Q: What chemical problem does this site pose to a binder?

A: The target, an HK97 gp10 family phage protein or one domain of it, offers a mixed surface of aromatic rings, positively charged side chains and loops with exposed backbone. A binder has to cover the greasy parts while finding partners for the polar groups it buries. All structures and outcomes here are computed, with each edit's effect inferred from a predicted complex, and none is measured.

Q: We begin with these sequences.

Target: MGFKVTLLGRARLERRLNAIPKATKELVKKDMEQIAQQIVDKMKAIVPVDTGELRNSIGWTWGRPPKGSTAFAVAKNTLGSEMTLTIYAGNEATLVRSANGRRPYLQKAWIVEFGTSRTPAQPYFRPVWKTERKRVKSKVRSAVRKAVKATQ

Starting binder, a 71-residue minibinder: MSIKEMVGKLTKKERKKLMKILDDLIFDILYLMQVLATYFPEDEEAEEMEKILEGMHKIIMKIMKELKKLE

Predicted complex (target, then binder):
């Protein structure tokens, strides 16, 4: 289930979102960035530190994550630009190679979160995301509601 | 029938073979979740498939846990 806004009808909502002042859109964008940074900071505080490579690879970005990384979560900014914020982890240094070389590489980020037979799960994303997703959803909904009321 | 009951009906040789198969399958499931999350992040069908894969991962880990108790 992607992050969608279906409460106000598709066409009517798009018109009202496009009427939102640029300054308000920038404030919502900054709030999303601050929450994303808080999520990344919390993940870094929890993630197991071995050589530090996985911890250092954790980040967020607008749009597609860096090459070699994997995405854990996306959040769509529906105010105007429809930009996607991505929480990511991993790079070339955190790839786990298969024994025979015929299987694709798996990011350590997934192994640490979910676990395997040899590696107990040490979740560092899902607990943080569960809490913070509600905050992001609430802030976006509040900002959209305020902006829609301002254009009536 | 419970996972514990089903596993208990297997011979030692069968349990060892099943453990190897499931260990390989866990790797493949996590890889598929990685692909779906990374390359199809806003696709509704991909998101549903990720949930199914996560459920499969949980069931397989439970089976492997029961297999390890009998080793």

How do they meet?

A: The binder's second helix runs across target L106, W110 and F114, and its third lies by target F114 to S117. The loop between them reaches target V74 and K76.

Q: If the binder carries A37S, does its predicted binding get stronger?

A: Yes, it gets stronger. A37, in the second helix, packs against target W110. Serine keeps that contact and adds a hydrogen bond to the target's A71 backbone, which probably explains the gain: it supplies a polar group with very little extra bulk. A37S is carried forward.

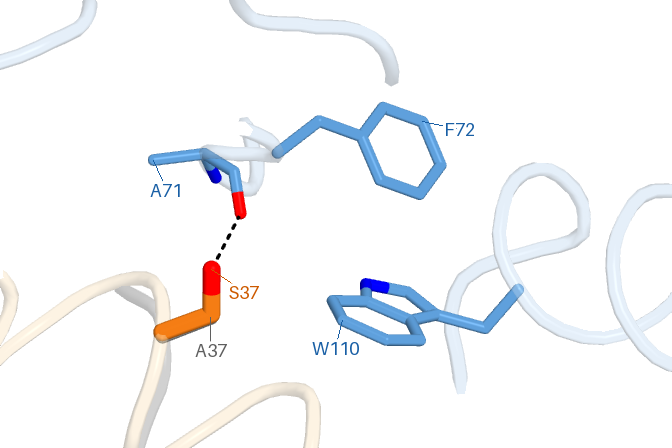
A37S near target A71, F72 and W110, with the old side chain gray, the new one orange and target residues blue. These views use one predicted model apiece and draw its polar contacts as dashes; only those that persist from model to model count as bonds in the text.

Q: What is your estimate for S37L: does it strengthen, weaken or preserve binding?

A: It weakens binding greatly, by this estimate. No reliable pose emerges, so leucine's contacts are unknown. It cannot make serine's side-chain hydrogen bond, and since alanine fits here too, crowding beside target W110 is a likely cause. S37 stays.

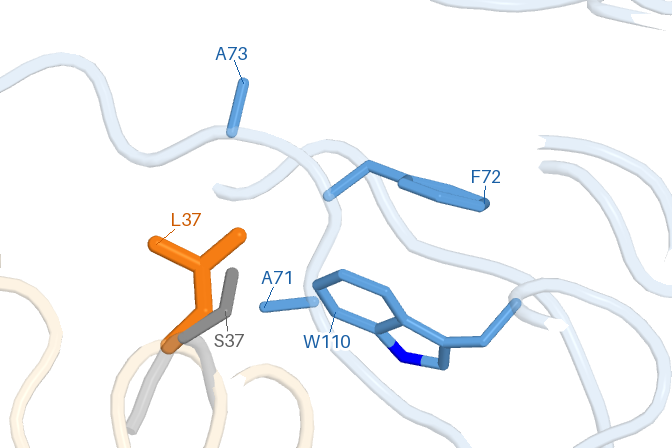
S37L beside target A71, F72, A73 and W110.

Q: For the M64T candidate, which way does predicted binding move?

A: Upward. Both residues rest against target S117 from the third helix. Elsewhere, binder D24 gains contact with target R103, while binder H57 loses a hydrogen bond to the target's F114 backbone. These shifts do not clearly explain the gain. M64T joins the best design so far.

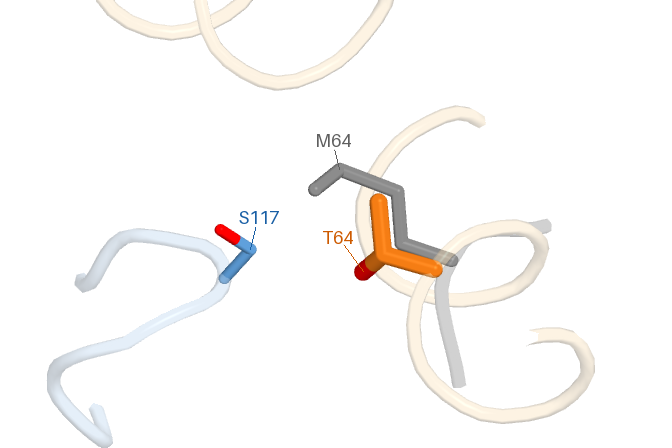
M64T next to target S117.

Q: Would L30K with E42D be expected to bind more strongly?

A: No, far more weakly, and the pair is dropped. Binder L30 sits among target L106, I111 and F114, and loop residue E42 lies against target V74 and K76. The candidate has no dependable pose. Burying lysine's charge in a greasy patch is a plausible cause, but the shorter acid at 42 may contribute.

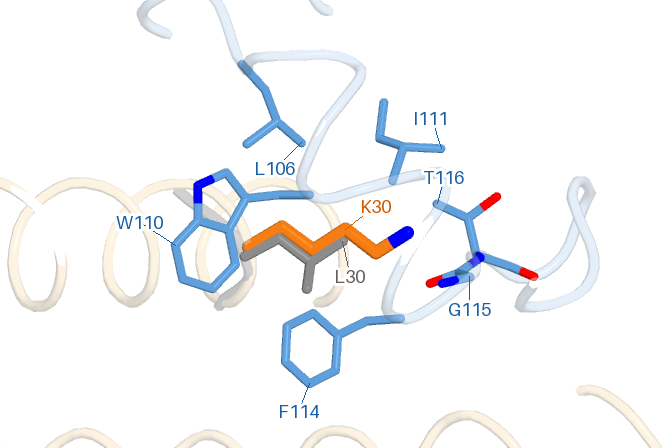
L30K, overlaid on the earlier design's pose, among target L106, I111 and F114.

Q: What is your estimate for F27L together with D28A?

A: Binding weakens, by this estimate. In the second helix, F27 lies against target R97, S98, R103 and L106, while D28 forms a salt bridge with R103. Leucine only grazes the target, and alanine has no lasting contact. Losing either the broad ring or the charge could account for it. Neither edit is kept.

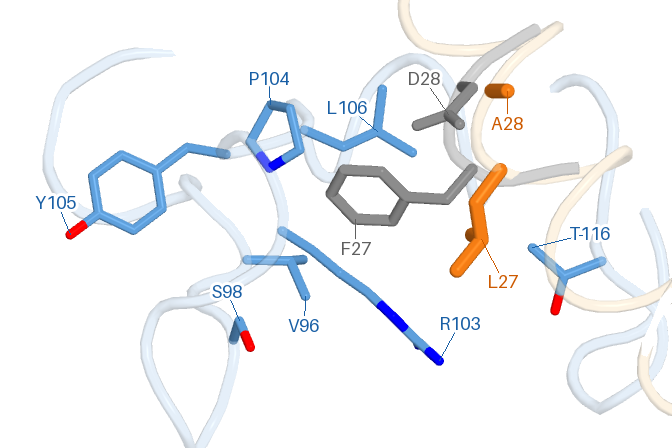
F27L and D28A near target S98, R103, P104 and L106.

Q: In which direction does D24M shift predicted binding?

A: It stays about level. Binder D24 packs against target R103, whereas methionine just brushes it. That contact seems to count for little at this stage, and the best design so far keeps D24.

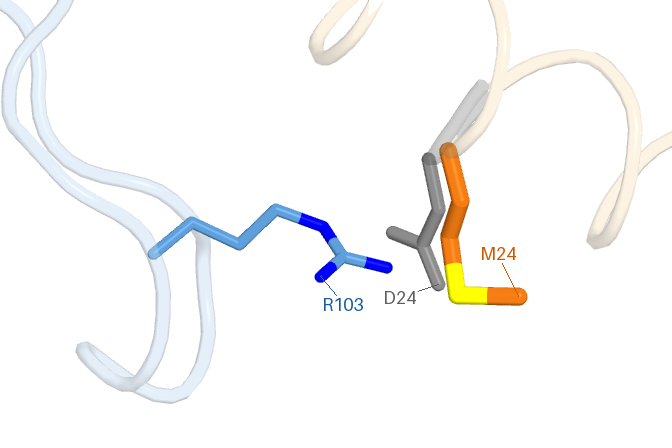
D24M beside target R103.

Q: If the binder carries S37K and T38Q, is stronger binding predicted?

A: No, much weaker. Lysine reaches target A71, F72 and W110 but lacks serine's bond to the A71 backbone. T38 hydrogen-bonds to target T70 and that same backbone, while glutamine merely skims target S69. Both longer side chains seem poorly suited to bonding at such close range, though their effects cannot be separated. Both are discarded.

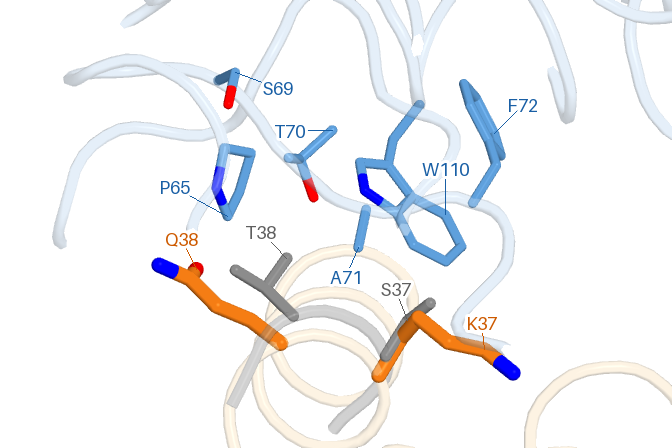
S37K and T38Q near target S69, T70, A71, F72 and W110.

Q: Does M19K with L30M strengthen, weaken or preserve binding?

A: It weakens binding sharply, by this estimate. Binder position 19, in the second helix, hardly meets target S117 with either residue. M30 retains target L106 and I111 but loses F114. This suggests that leucine's branched shape matters as well as its greasiness, although M19K could also disturb the binder itself. Neither is adopted.

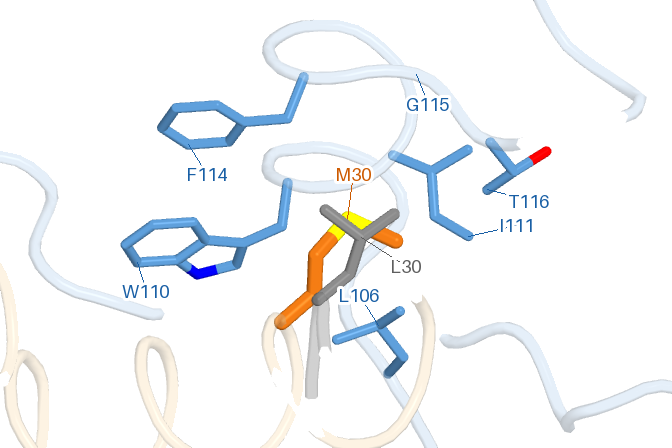
L30M among target L106, W110, I111 and F114.

Q: For E54D with H57K, what is the direction of the predicted change?

A: Steeply downward, so both are set aside. These third-helix residues each pack on target F114. E54 also pairs with target R126, and H57 bonds to the target's G115 backbone. The candidate cannot be placed with confidence. Aspartate may be too short and lysine lacks histidine's ring, but the cause is uncertain.

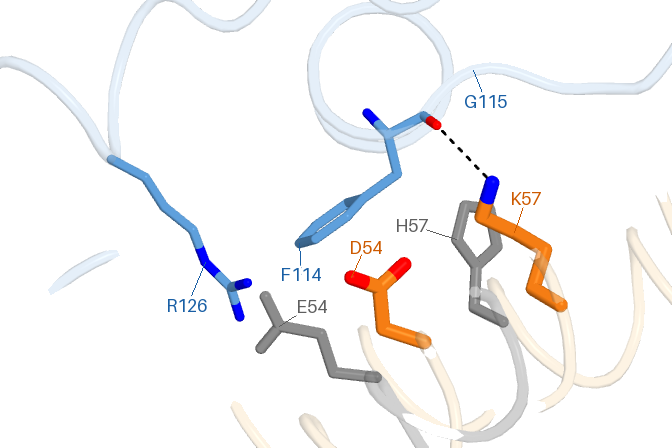
H57K and E54D near target F114, G115 and R126.

Q: Is Y31K expected to make binding stronger?

A: No, it weakens it. The tyrosine, in the second helix, rests on target P104. Lysine instead hydrogen-bonds to the target's Y105 backbone, while binder D24 and L30 lose contact with target R103 and I111, respectively. Aromatic rings pack well against proline, and the new bond apparently does not make up for that. Y31 stays.

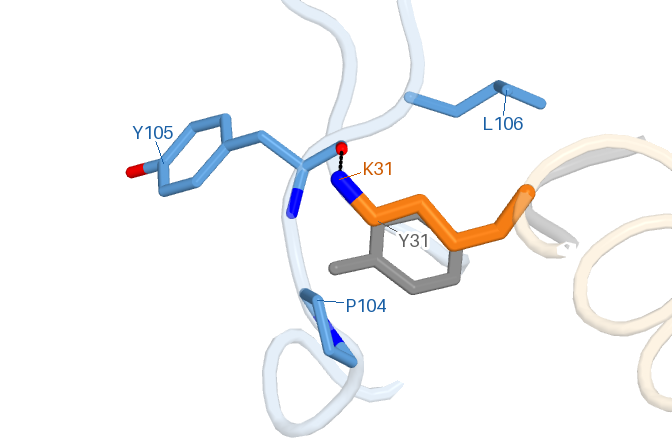
Y31K beside target P104, Y105 and L106.

Q: How do you estimate T38V combined with M61L?

A: Much weaker binding, by this estimate. Valine has threonine's shape without its hydroxyl, so it still touches target T70 but loses the hydrogen bonds to T70 and A71. In the third helix, M61 covers target G115 and T116, and leucine only T116. Several contacts with target arginines also go. The missing hydroxyl is a reasonable suspect, but is not tested alone. Both edits are dropped.

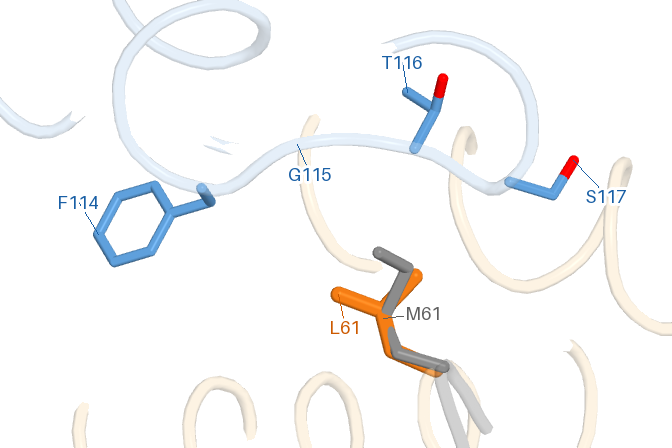
M61L along target F114, G115, T116 and S117.

Q: Which way does predicted binding go with D24A and I26A?

A: Far downward. Binder D24 touches target R103, and I26 lies on target T116 and S117. Neither alanine holds a contact. Since D24M changes little, the lost packing at 26 is the likelier cause, though that remains an inference. The best design so far is unchanged.

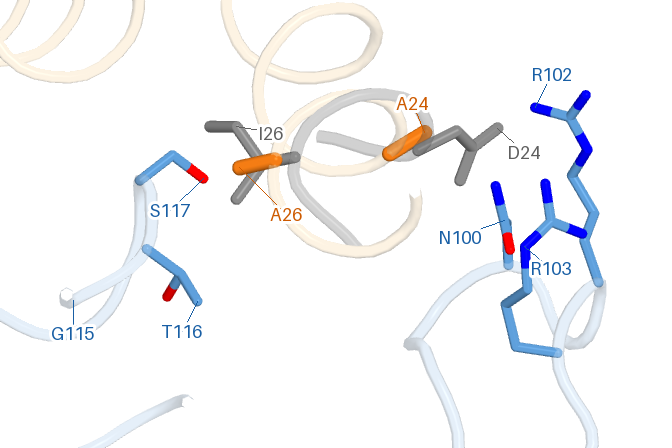
I26A and D24A near target R103, T116 and S117.

Q: If the binder carries F27H, does predicted binding improve?

A: No, it weakens. Histidine keeps phenylalanine's contacts with target S98, R103 and L106 and adds a hydrogen bond to the P104 backbone, but loses R97. Binder L30 and Q34 also give up some packing. As with the leucine candidate, the result fits a preference for a large nonpolar ring. F27 remains.

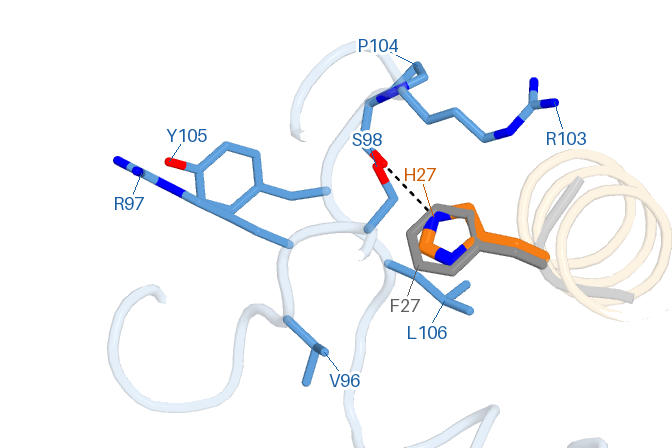
F27H among target R97, S98, R103, P104 and L106.

Q: What is your estimate for D23W plus P41L?

A: Binding weakens severely, by this estimate, and no trustworthy pose is found. Binder D23, in the second helix, hydrogen-bonds to target S117 and pairs with R118, while P41 rests on target V74. Tryptophan removes the charge, and leucine may loosen a loop that proline stiffens. Either could be responsible, and neither is kept.

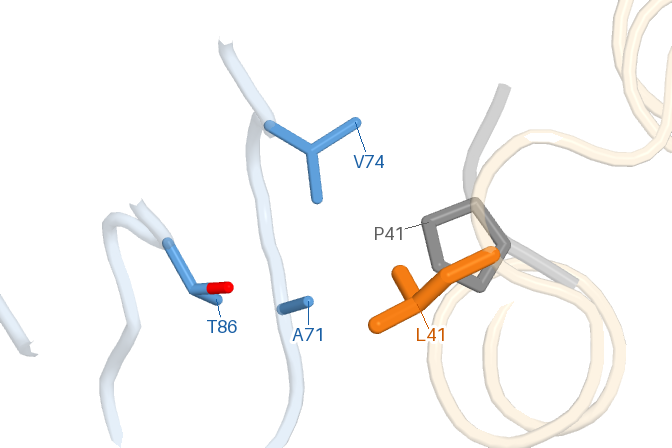
P41L near target A71, V74 and T86.

Q: For E50M with K68L, in which direction does predicted binding change?

A: Upward. Both lie in the third helix. E50 has no persistent target contact, whereas methionine packs against target W110. K68 bonds to the target's S117 backbone, whereas leucine only brushes S117 and R118. Covering more tryptophan may help, as may removing a positive charge near an arginine. The two are carried forward together, with no way to divide the credit.

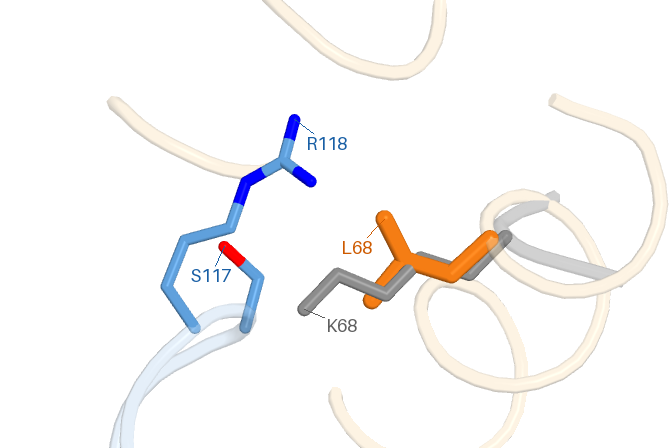
K68L beside target S117 and R118.

Q: Would I26V with T64Q be predicted to bind more strongly?

A: Yes, it would. Valine keeps isoleucine's contact with target T116 but loses S117, and glutamine touches S117 more lightly than threonine does. Meanwhile, binder D24 gains salt bridges to target R102 and R103, and binder F27 trades target R97 and S98 for I111. The benefit may come from this resettling, which cannot be assigned to either edit. Both enter the best design so far.

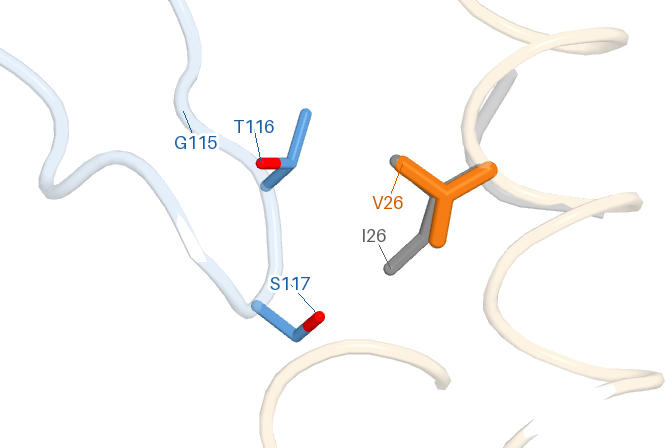
I26V next to target G115, T116 and S117.

Q: Does Q64R strengthen, weaken or preserve binding?

A: It weakens binding greatly, by this estimate. Where glutamine grazes target S117, arginine packs against it and bonds to the backbone of T116 and S117. Binder D23 gains a salt bridge to target R118, but D24 loses both of its bridges and F27 loses target I111. The local gains may pull the binder out of a better overall fit. Q64 stays.

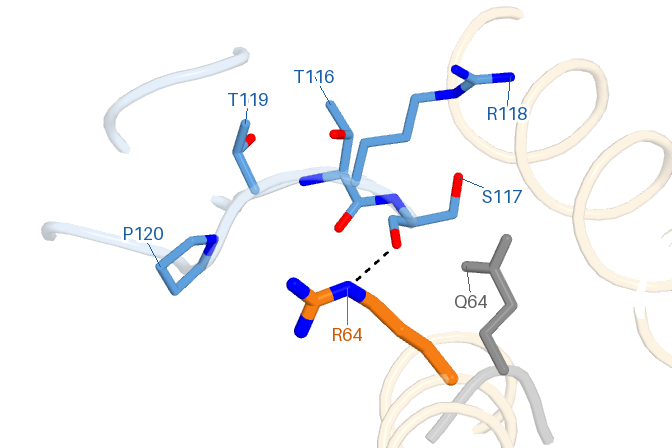
Q64R near target T116, S117 and R118.

Q: For Q34L, which way does predicted binding move?

A: Sharply downward. Binder Q34, in the second helix, packs against target T70, L106, Q107 and W110 and hydrogen-bonds to the backbone of Y105 and Q107. With leucine, the pose is too uncertain to read. Its side chain cannot make those bonds, which would probably leave the target's backbone groups without partners. Q34 is retained.

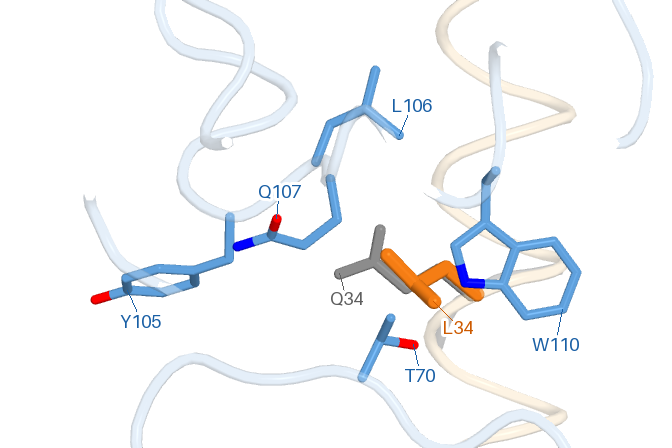
Q34L, overlaid on the earlier design's pose, among target T70, Y105, L106, Q107 and W110.

Q: Which design is best overall?

A: The one that differs from the start by I26V, A37S, E50M, M64Q and K68L. It is predicted to bind far better, with a confidently modelled interface, although M50's contact with target W110 is no longer evident.

Its sequence is: MSIKEMVGKLTKKERKKLMKILDDLVFDILYLMQVLSTYFPEDEEAEEMMKILEGMHKIIMKIQKELLKLE

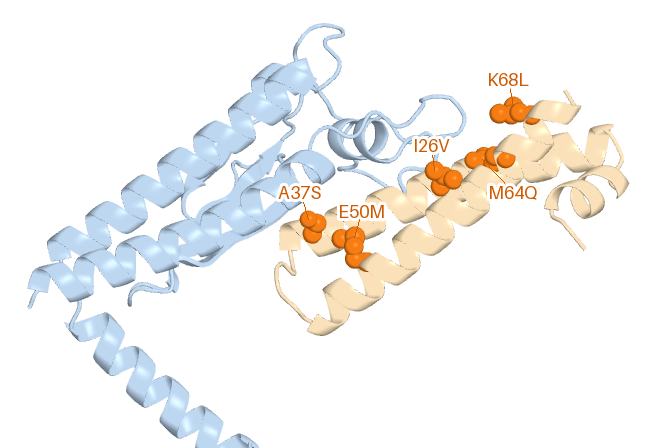
The whole final complex, with the target pale blue, the binder pale orange and side chains that differ from the start as orange spheres.

Q: What does this target want from a binder?

A: The predictions favor a nonpolar center with closely fitted polar groups around it. Binder F27, L30 and M33 cover the patch formed by target L106, W110, I111 and F114. Y31 offers a ring to target P104, and V26 and M61 pack by target T116.

For the target's exposed backbone, they favor glutamine at binder position 34 and small hydroxyl-bearing residues at 37 and 38. Binder D24, D28 and E54 pair with target arginines, and H57 sits against target F114. The support for positions 26, 28, 30, 38, 54, 57 and 61 comes from paired edits, so it is less certain, and M33 is untested.

The predictions disfavor bulk at 37, leucine at 34, a smaller or more polar residue at 27, and lysine or arginine at 31 and 64, probably also at 30. An added hydrogen bond appears to help when it leaves the surrounding fit intact, as with serine at 37.